The target is 2-C-methyl-D-erythritol 2,4-cyclodiphosphate synthase from Thermodesulfobacteriota.

Target sequence: MNFKVSIGFDLHKLVPGRKLKLCGIEIPFEKGLLGHSDGDVGLHALIDAMLSASGLPDIGTIFSDKDPQYKDIDSIKLLEKTLELVEKKGFKISQIDLTFICDKPKLSPFYEKMKNLLSEKLKIDPSNIGIKAKTTEGLMESLQIEAIACFCLVVLTK

Starting minibinder sequence: MKYEIRAKNLEELARKMRDFLEELMKLKDKEDFLEFLRKMKNADVNAYADKDGSELIVEIELPD

Here is the predicted structure of the unmutated complex.
């Protein structure tokens, strides 16, 4: 059996005046994530894990901030491009697990929508998609940090 | 620090990987949180089957 495992990670600051998008789903909240694209930290962690497990360059190299075609792009389009590259390498996705580090807002009401969208885009059964969130129980507040992070476990098979 | 996870199939491998990550997320204070962020940002993961294909092996290196 030929398989690859990777962990992807991303972190973005919460700022006023931006919409909050996570795994392609808009989340009602007073702040959103700062980034070159739409700041979708969940999709970025997932993309990073998929690229790494496939032996491809990291997200910042493939989707350079200096390339005008990627400026303001919807991260869902980056995910679709990434899947194309992964499949071209002959890999299939066996499992993905996303863990958000997010004190606010609560994400659990949106897990089903996130899983359904990822299942559609990646063409995998929702039972192979894990999504959960953890809080820092006040640690980010004590460090004066307003951010959301995500790490993603990806298992690919060939 | 190097860690090794062995499993007989992909389902068991994914479960053991989830358990490993859950253990890392047991944060007690600010230093643990900052250390967790540093470890996750710099994790190195290598995966392979052993020579006779009986086990799937994941090696994880986290910064000290």
């Amino acid at each position: 059996m030929n398989f690859k495992v990777s962990i992807g990670f991303d972190l973005h600051k919460l700022v006023p005046g931006r919409k909050l998008k996570l795994c392609g789903i808009e989340i009602p909240f007073e702040k959103g994530l700062l980034g070159h694209s739409d700041g979708d930290v969940g999709l970025h962690a997932l993309i990073d894990a998929m690229l790494s497990a496939s032996g491809l360059p990291d997200i910042g190299t493939i989707f350079s901030d200096k390339d005008p075609q990627y400026k303001d792009i919807d991260s869902i389009k980056l995910l679709e491009k990434t899947l194309e590259l992964v499949e071209k390498k002959g890999f299939k996705i066996s499992q993905i697990d996303l863990t958000f580090i997010c004190d606010k807002p609560k994400l659990s009401p949106f897990y089903e929508k996130m899983k359904n969208l990822l299942s559609e885009k990646l063409k995998i059964d929702p039972s192979n998609i894990g999504i959960k969130a953890k809080t820092t129980e006040g640690l980010m507040e004590s460090l004066q940090i307003e951010a959301i992070a995500c790490f993603c476990l990806v298992v690919l098979t060939k | 620090m190097k860690y090794e996870i062995r499993a007989k199939n992909l389902e068991e491998l994914a479960r053991k990987m989830r358990d490993f990550l859950e253990e890392l997320m047991k944060l007690k204070d600010k230093e643990d949180f900052l250390e967790f962020l540093r470890k996750m940002k710099n994790a190195d993961v290598n995966a392979y089957a052993d020579k006779d294909g009986s086990e799937l092996i994941v090696e994880i290196e986290l910064p000290d």

Every structure and every effect on binding reported here comes from computation, not experiment.

Trial 1 makes A47V in the starting binder, which serves as the first template. A47, on strand 2, rests against target F3, K4 and V5. Honestly, the A47V mutant looks like a large step backward in predicted binding. It cannot be placed reliably on the target, so there are no new contacts to read. The likely reason is that a branched side chain needs more room than this spot offers. The template keeps A47.

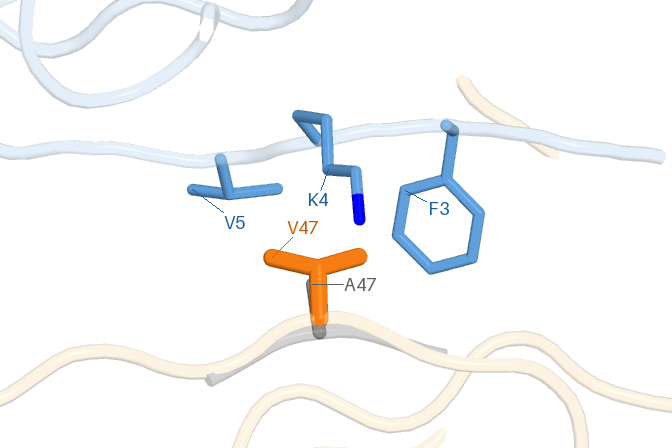
A47V laid onto the earlier design's pose, with the old side chain in gray, the new one in orange and target F3, K4 and V5 in blue. In every panel, a dashed line is a polar contact in that particular model; the text follows the consensus of the predictions, so the two can differ.

Trial 2 makes Y48F at the next position on strand 2, where the tyrosine only grazes target F3. Were the binder to take on Y48F, the predicted result would be essentially no change in binding. F48 grazes F3 too, while binder L21 gains contact with target I7 and binder L34 loses target L143. The hydroxyl seems to matter little here, and the template keeps Y48.

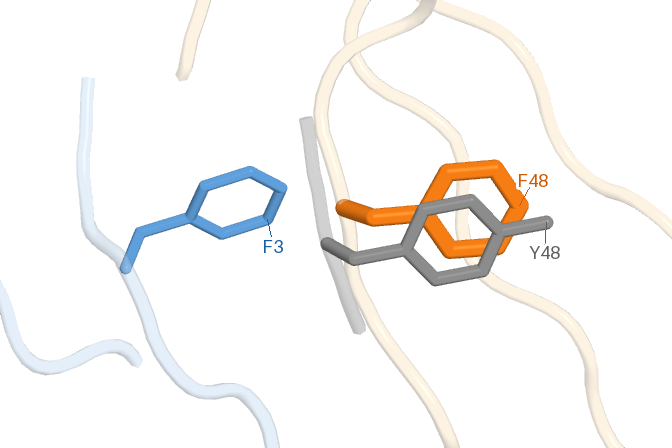
Y48F beside target F3.

Trial 3 makes A14V on helix 1, where the alanine scarcely reaches target Q95 and L153. If the binder undergoes A14V, its complex with the target is expected to form more readily. V14 sits against Q95, although binder R18 loses its packing against target D97. The two extra methyl groups probably fill space that alanine leaves empty. A14V enters the template.

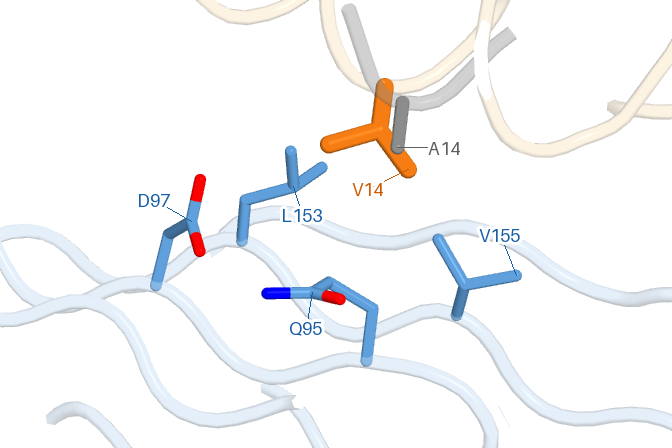
A14V among target Q95, D97, L153 and V155.

Trial 4 makes I57D on strand 3, where the isoleucine lightly brushes target F3. The I57D mutant looks like a step backward in the prediction. D57 holds no lasting contact with the target. Losing so faint a contact hardly explains the result; aspartate is a poor strand former and may unsettle the binder's own sheet. I57 stays.

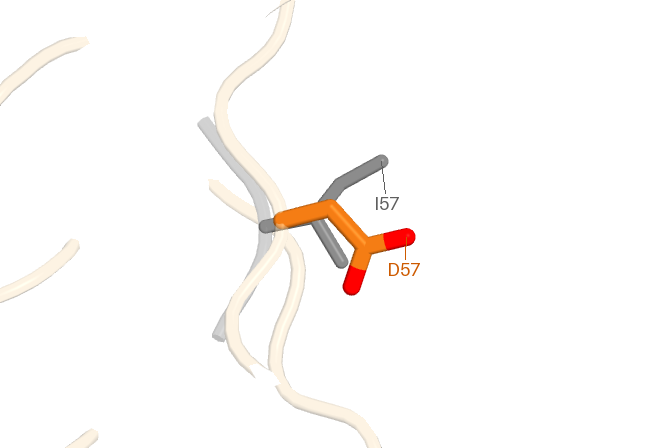
I57D, with no target residue near enough to be drawn.

Trial 5 makes E22I on helix 1, where the glutamate forms salt bridges with target K132 and K134. Were the binder to take on E22I, the result would be an improvement in computed binding. I22 makes only light contact with target T99, K132, K134 and F151. Along the same helix, binder L10, V14 and M17 gain target V155, D97 and V5, respectively, while binder L13 loses target F3 and binder F33 loses target T136 and L143. The salt bridges may not repay the cost of stripping water from a carboxylate, and the helix may also seat better with isoleucine. E22I is carried forward.

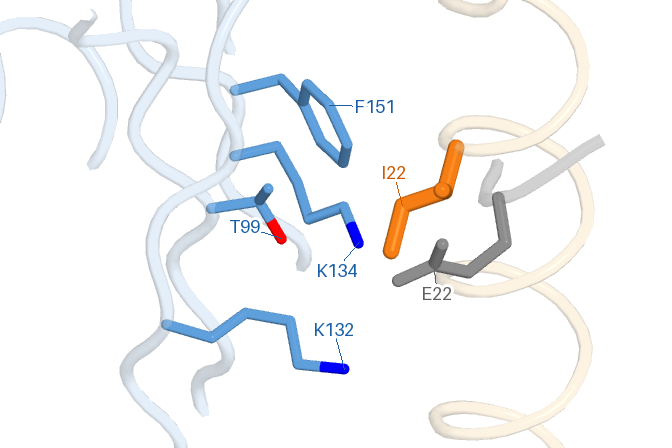
E22I with target T99, K132, K134 and F151.

Trial 6 makes E11K on helix 1, where the glutamate just reaches target Q95. If the binder undergoes E11K, the complex is predicted to form more readily. K11 lies against Q95 and donates a hydrogen bond to target N128. Lysine probably suits this polar patch because its long carbon chain can pack while its amine reaches a partner farther away. E11K joins the template.

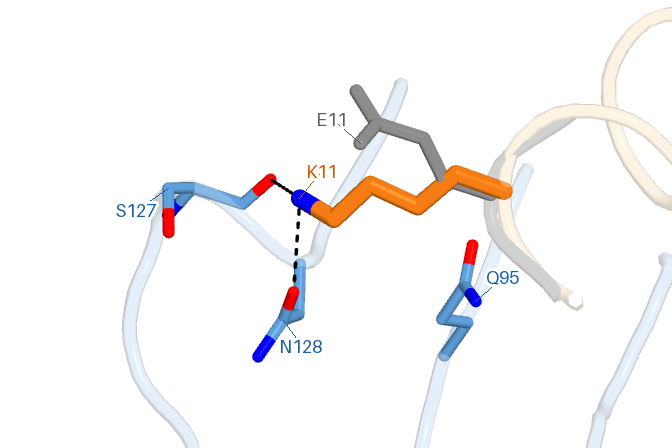
E11K near target Q95, S127 and N128.

Trial 7 makes K28Q+L37F+M40L+A47G. In the template, loop residue K28 grazes target L139, and A47 meets target F3 and V5. On helix 2, L37 contacts target F9 and L11, and M40 contacts target F9 and F151. Honestly, this mutant looks like an improvement in predicted binding.

F37 spans target F9, I101, M140 and A149. L40 and Q28 keep their predecessors' contacts, and G47 only skims F3 and V5. Binder L13, V14 and R18 gain packing against target F3, L153 and D97, respectively, while binder L27, F33 and F36 lose target L139, I145 and I101. An aromatic ring filling a broad hydrophobic patch is a plausible reason, as is a closer approach allowed by glycine, but no single change can be credited. All four enter the template.

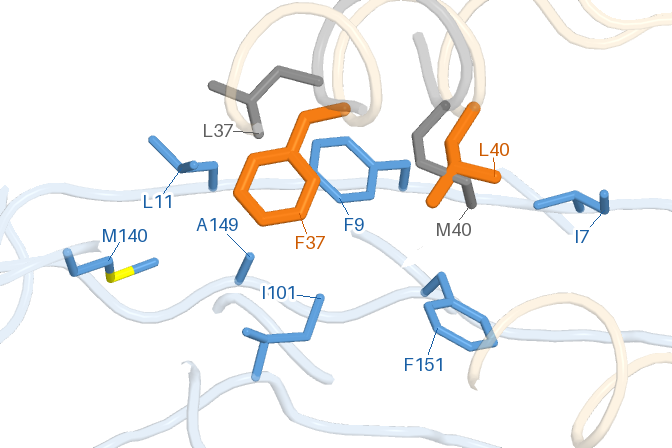
L37F and M40L with target I7, F9, L11, I101, M140, A149 and F151.

Trial 8 makes F33W+L56F+I57Y+V58H. F33, on helix 2, nestles against target T136, L139 and M140. On strand 3, L56 contacts target M1 and F3, I57 brushes F3, and V58 meets target V5. Were the binder to take on these changes, the result would be a large loss of predicted binding.

The binder shifts on the target, and W33 retains only T136, although the strand 3 positions keep their partners. Binder K11 loses its hydrogen bond, and binder L10 loses target M1. Binder K30 trades target S142 for L139 and a salt bridge with E137, and binder I22 gains target F151. The combined bulk may push the binder out of its seat, but the culprit is not isolated. The template stands.

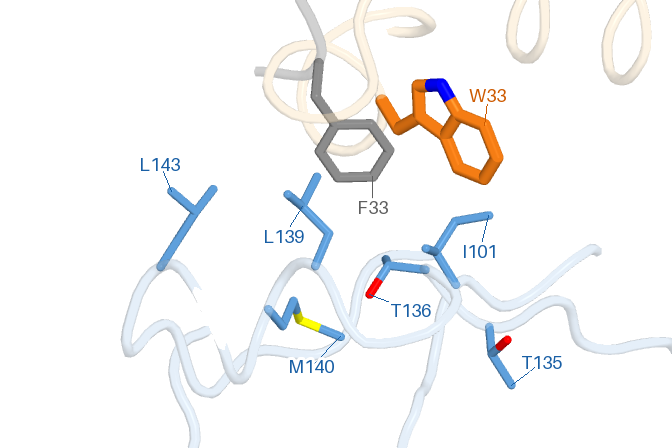
F33W with target I101, T135, T136, L139, M140 and L143.

Trial 9 makes A49I on strand 2, where the alanine makes glancing contact with target M1 and F3. If the binder undergoes A49I, the complex is expected to form about as readily. I49 packs against both residues, but binder L56 loses M1, so the change may simply trade one contact for another. A49 stays.

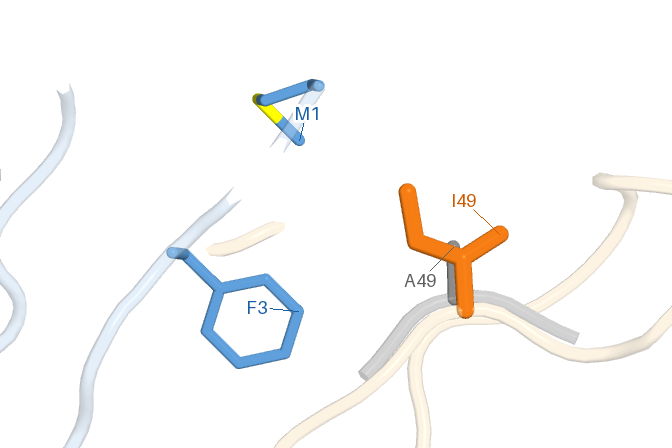
A49I beside target M1 and F3.

Trial 10 makes M25L on helix 1, where the methionine leans on target I101. The M25L mutant looks like a wash in the prediction. L25 keeps that contact, while binder K30 loses target S142. Either hydrophobic side chain appears able to cover I101, and the template keeps M25.

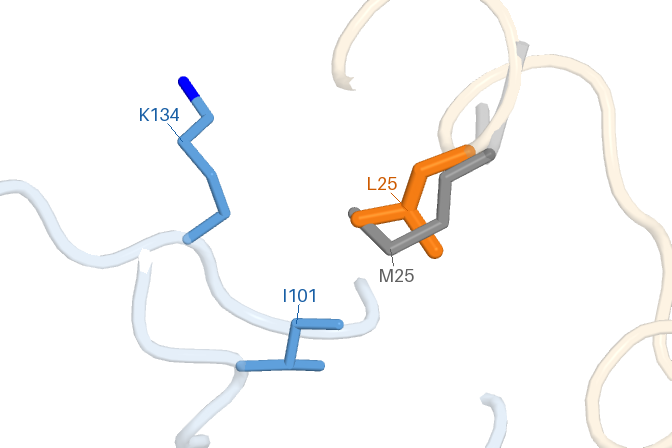
M25L with target I101 and K134.

Trial 11 makes F33L, replacing the ring that rests on target T136, L139 and M140. Were the binder to take on F33L, modelled binding would stay about the same. L33 holds T136 and L139 but not M140, and binder F37 loses target M140 and A149. The thinner contacts do not explain the unchanged outcome, though it suggests that position 33 need not be aromatic. F33 stays.

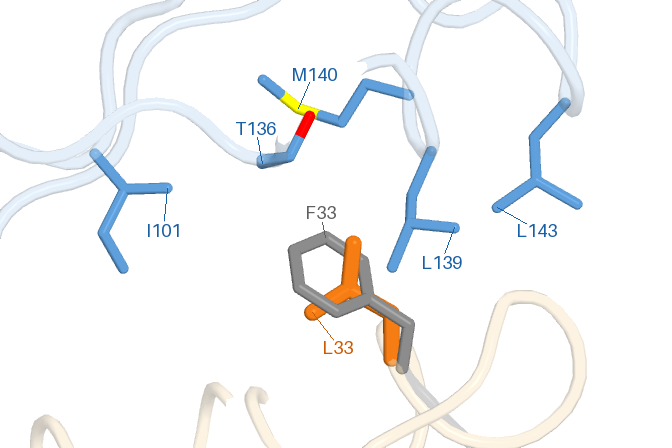
F33L among target I101, T136, L139, M140 and L143.

Trial 12 makes M17I on helix 1, where the methionine contacts target V5 and L153. If the binder undergoes M17I, the complex is predicted to form about as readily. I17 keeps L153 and lets go of V5, so methionine's extra reach probably adds little. The template keeps M17.

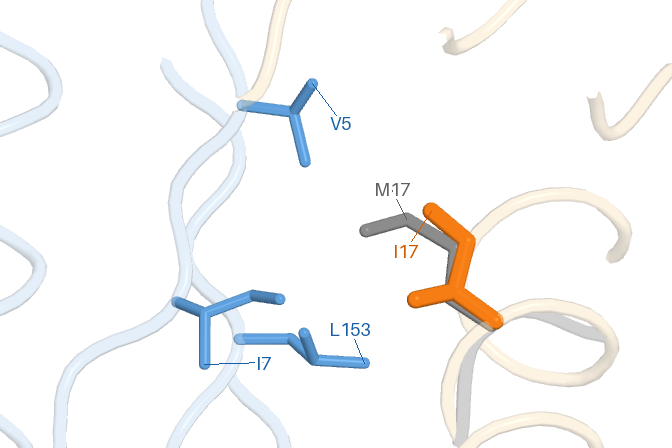
M17I with target V5, I7 and L153.

Trial 13 makes K26E on helix 1, where the lysine's positive charge lies close to that of target K134. Honestly, the K26E mutant looks like a wash for predicted binding. E26 turns the like-charge pairing into a salt bridge with K134. Water may screen these charges enough that neither arrangement counts for much. K26 stays.

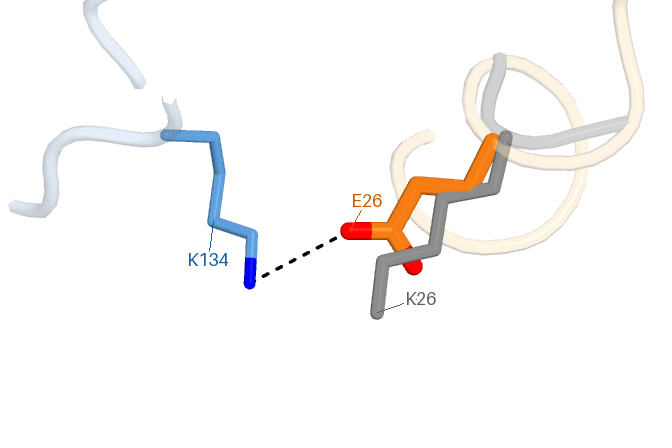
K26E beside target K134.

Trial 14 makes L56V on strand 3, where the leucine lies against target M1 and F3. Were the binder to take on L56V, the expected result would be no real change in binding. The shorter V56 keeps F3 and gives up M1, which sits at the end of the target chain and probably contributes little here. The template keeps L56.

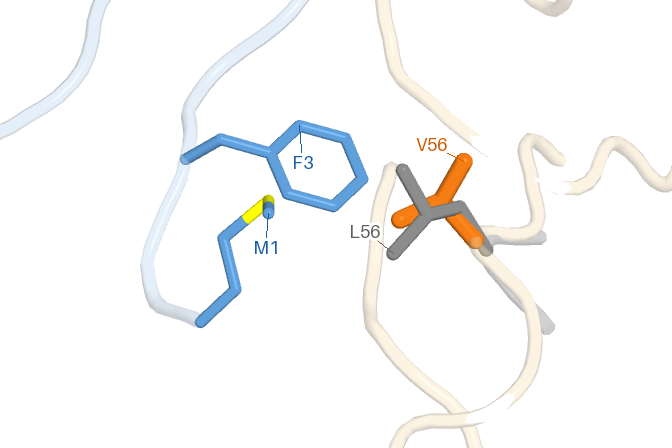
L56V with target M1 and F3.

Trial 15 makes L13Y+V14A+L21Y+K41L. On helix 1, L13 contacts target F3, V14 contacts target Q95, D97 and L153, and L21 contacts target I7 and F151. K41, on helix 2, lies along target F9. If the binder undergoes these changes, the complex is predicted to form far less readily. No dependable bound arrangement emerges. V14A undoes the gain of trial 3, and the tyrosines may force bulk and hydroxyl groups onto a hydrophobic surface, but the effects cannot be separated. None is kept.

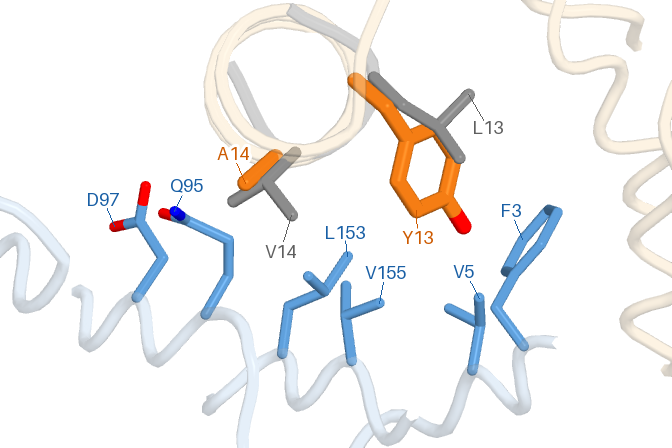
V14A and L13Y with target F3, V5, Q95, D97, L153 and V155.

Trial 16 makes A43Y in a binder loop, where the alanine only skims target I7. The A43Y mutant looks like a step backward in computed binding. Y43 packs against target S6 and I7 and forms hydrogen bonds to the I7 backbone and to target S52. Meanwhile, binder F37 loses target M140 and A149, and binder V45 loses S6. Making room for the ring probably costs more in existing packing than the new contacts return. A43 stays.

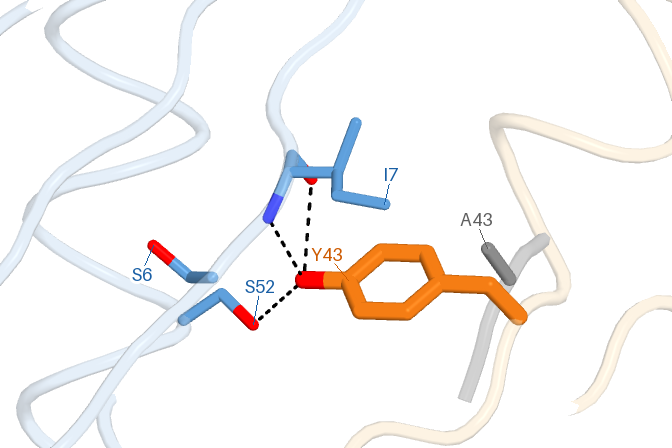
A43Y near target S6, I7 and S52.

Trial 17 makes I22E+A43V+G47A+A49I. In the template, I22 now rests against target T99 and K134. The other three make light contact: A43 with target I7, G47 with target F3 and V5, and A49 with target M1 and F3. Were the binder to take on this set, the result would be a large loss of modelled binding.

E22 forms a salt bridge with target K132, and V43, A47 and I49 pack more fully against their partners. Binder M17, L21 and M25 gain target I7, L153 and K134, respectively. However, binder K11 loses its hydrogen bond, and binder V14 and R18 lose packing against target L153 and D97. A penalty for restoring glutamate would agree with trial 5, and A49I alone is neutral, but the other changes may share the blame. The template stands.

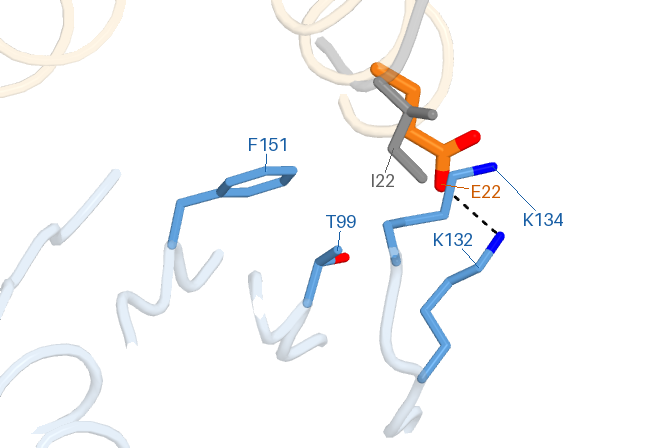
I22E with target T99, K132, K134 and F151.

Trial 18 makes M17E+F33V+L34V+G47F. In the template, M17 contacts target V5 and L153, F33 contacts target T136, L139 and M140, L34 meets target I145, and G47 skims target F3 and V5. If the binder undergoes these changes, the complex is expected to form far less readily. The placement is too uncertain to yield contacts. A charge facing hydrophobic residues at position 17 is a likely liability, as is a ring at position 47, where even valine fares badly, though neither is tested alone. None is carried forward.

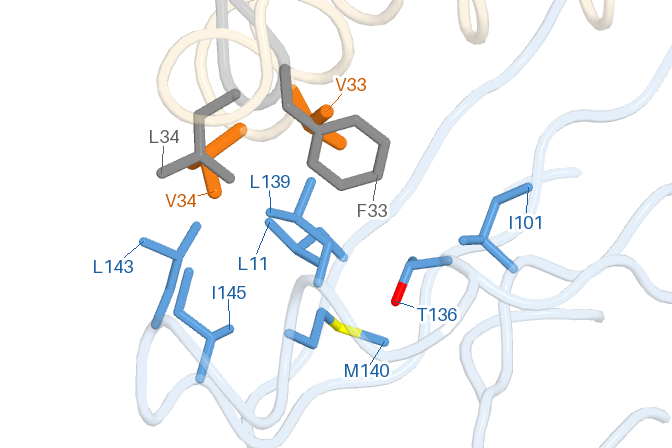
F33V and L34V with target L11, I101, T136, L139, M140, L143 and I145.

Trial 19 makes L10F on helix 1, where the leucine contacts target M1, F3 and V155. Honestly, the L10F mutant looks like a wash in the prediction. F10 keeps those partners and adds target T157, and binder K41 gains a salt bridge with target D48. Binder K11, however, loses both its packing against target Q95 and its hydrogen bond to N128. The gains and losses may cancel, and L10 stays.

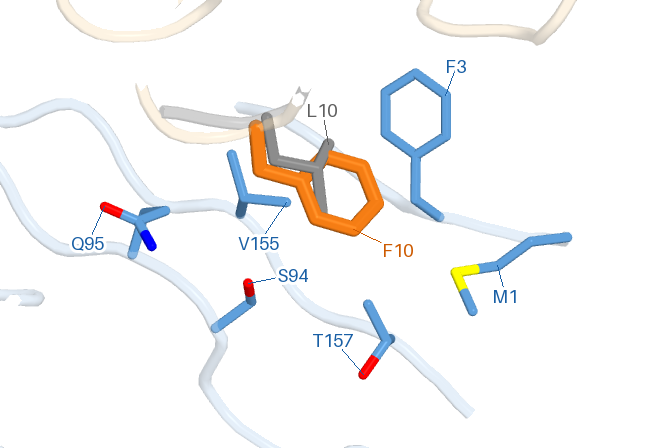
L10F among target M1, F3, S94, Q95, V155 and T157.

The best design overall is the template from trial 7, which carries E11K+A14V+E22I+K28Q+L37F+M40L+A47G. Its predicted binding is far better than that of the starting binder, and its interface is modelled with confidence.

Final sequence: MKYEIRAKNLKELVRKMRDFLIELMKLQDKEDFLEFFRKLKNADVNGYADKDGSELIVEIELPD

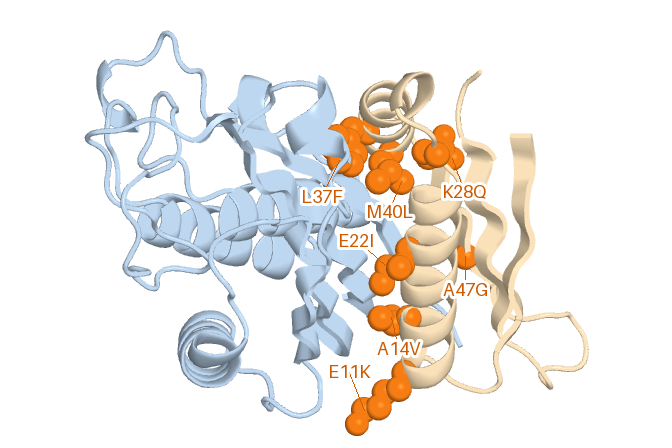
The whole final complex, with the target in pale blue, the binder in pale orange and the side chains that differ from the start as orange spheres.

The predictions favor a binder that covers the target's hydrophobic strands with closely fitted nonpolar side chains. On helix 1, binder L10, L13, M17, L21 and M25 cover target F3, V5, I7, I101, F151, L153 and V155. Three choices on this helix help individually: valine at 14 to fill the space by target Q95, isoleucine in place of glutamate at 22 near target T99 and K134, and lysine at 11 to reach target N128.

On helix 2, the favored design has an aromatic F37 across target F9, I101, M140 and A149, with L40 against F9 and F151, although these two are supported only as part of a group. Binder K30, F33 and L34 meet the target stretch from T136 to I145, and binder V45, L56, V58 and I60 lay aliphatic side chains along target M1 to I7. Binder positions 10, 17, 25, 33, 49 and 56 each accept another hydrophobic residue with little predicted effect.

The predictions favor keeping binder position 47 as small as glycine or alanine, and avoiding tyrosine at 43 and aspartate at 57. Combinations that crowd several larger rings into the interface, or that include a charge at 17, also fare poorly. Added salt bridges and hydrogen bonds bring no dependable gain in predicted binding, so the favored course is to preserve the packing around binder V14 and F37 and the hydrogen bond from binder K11 to target N128.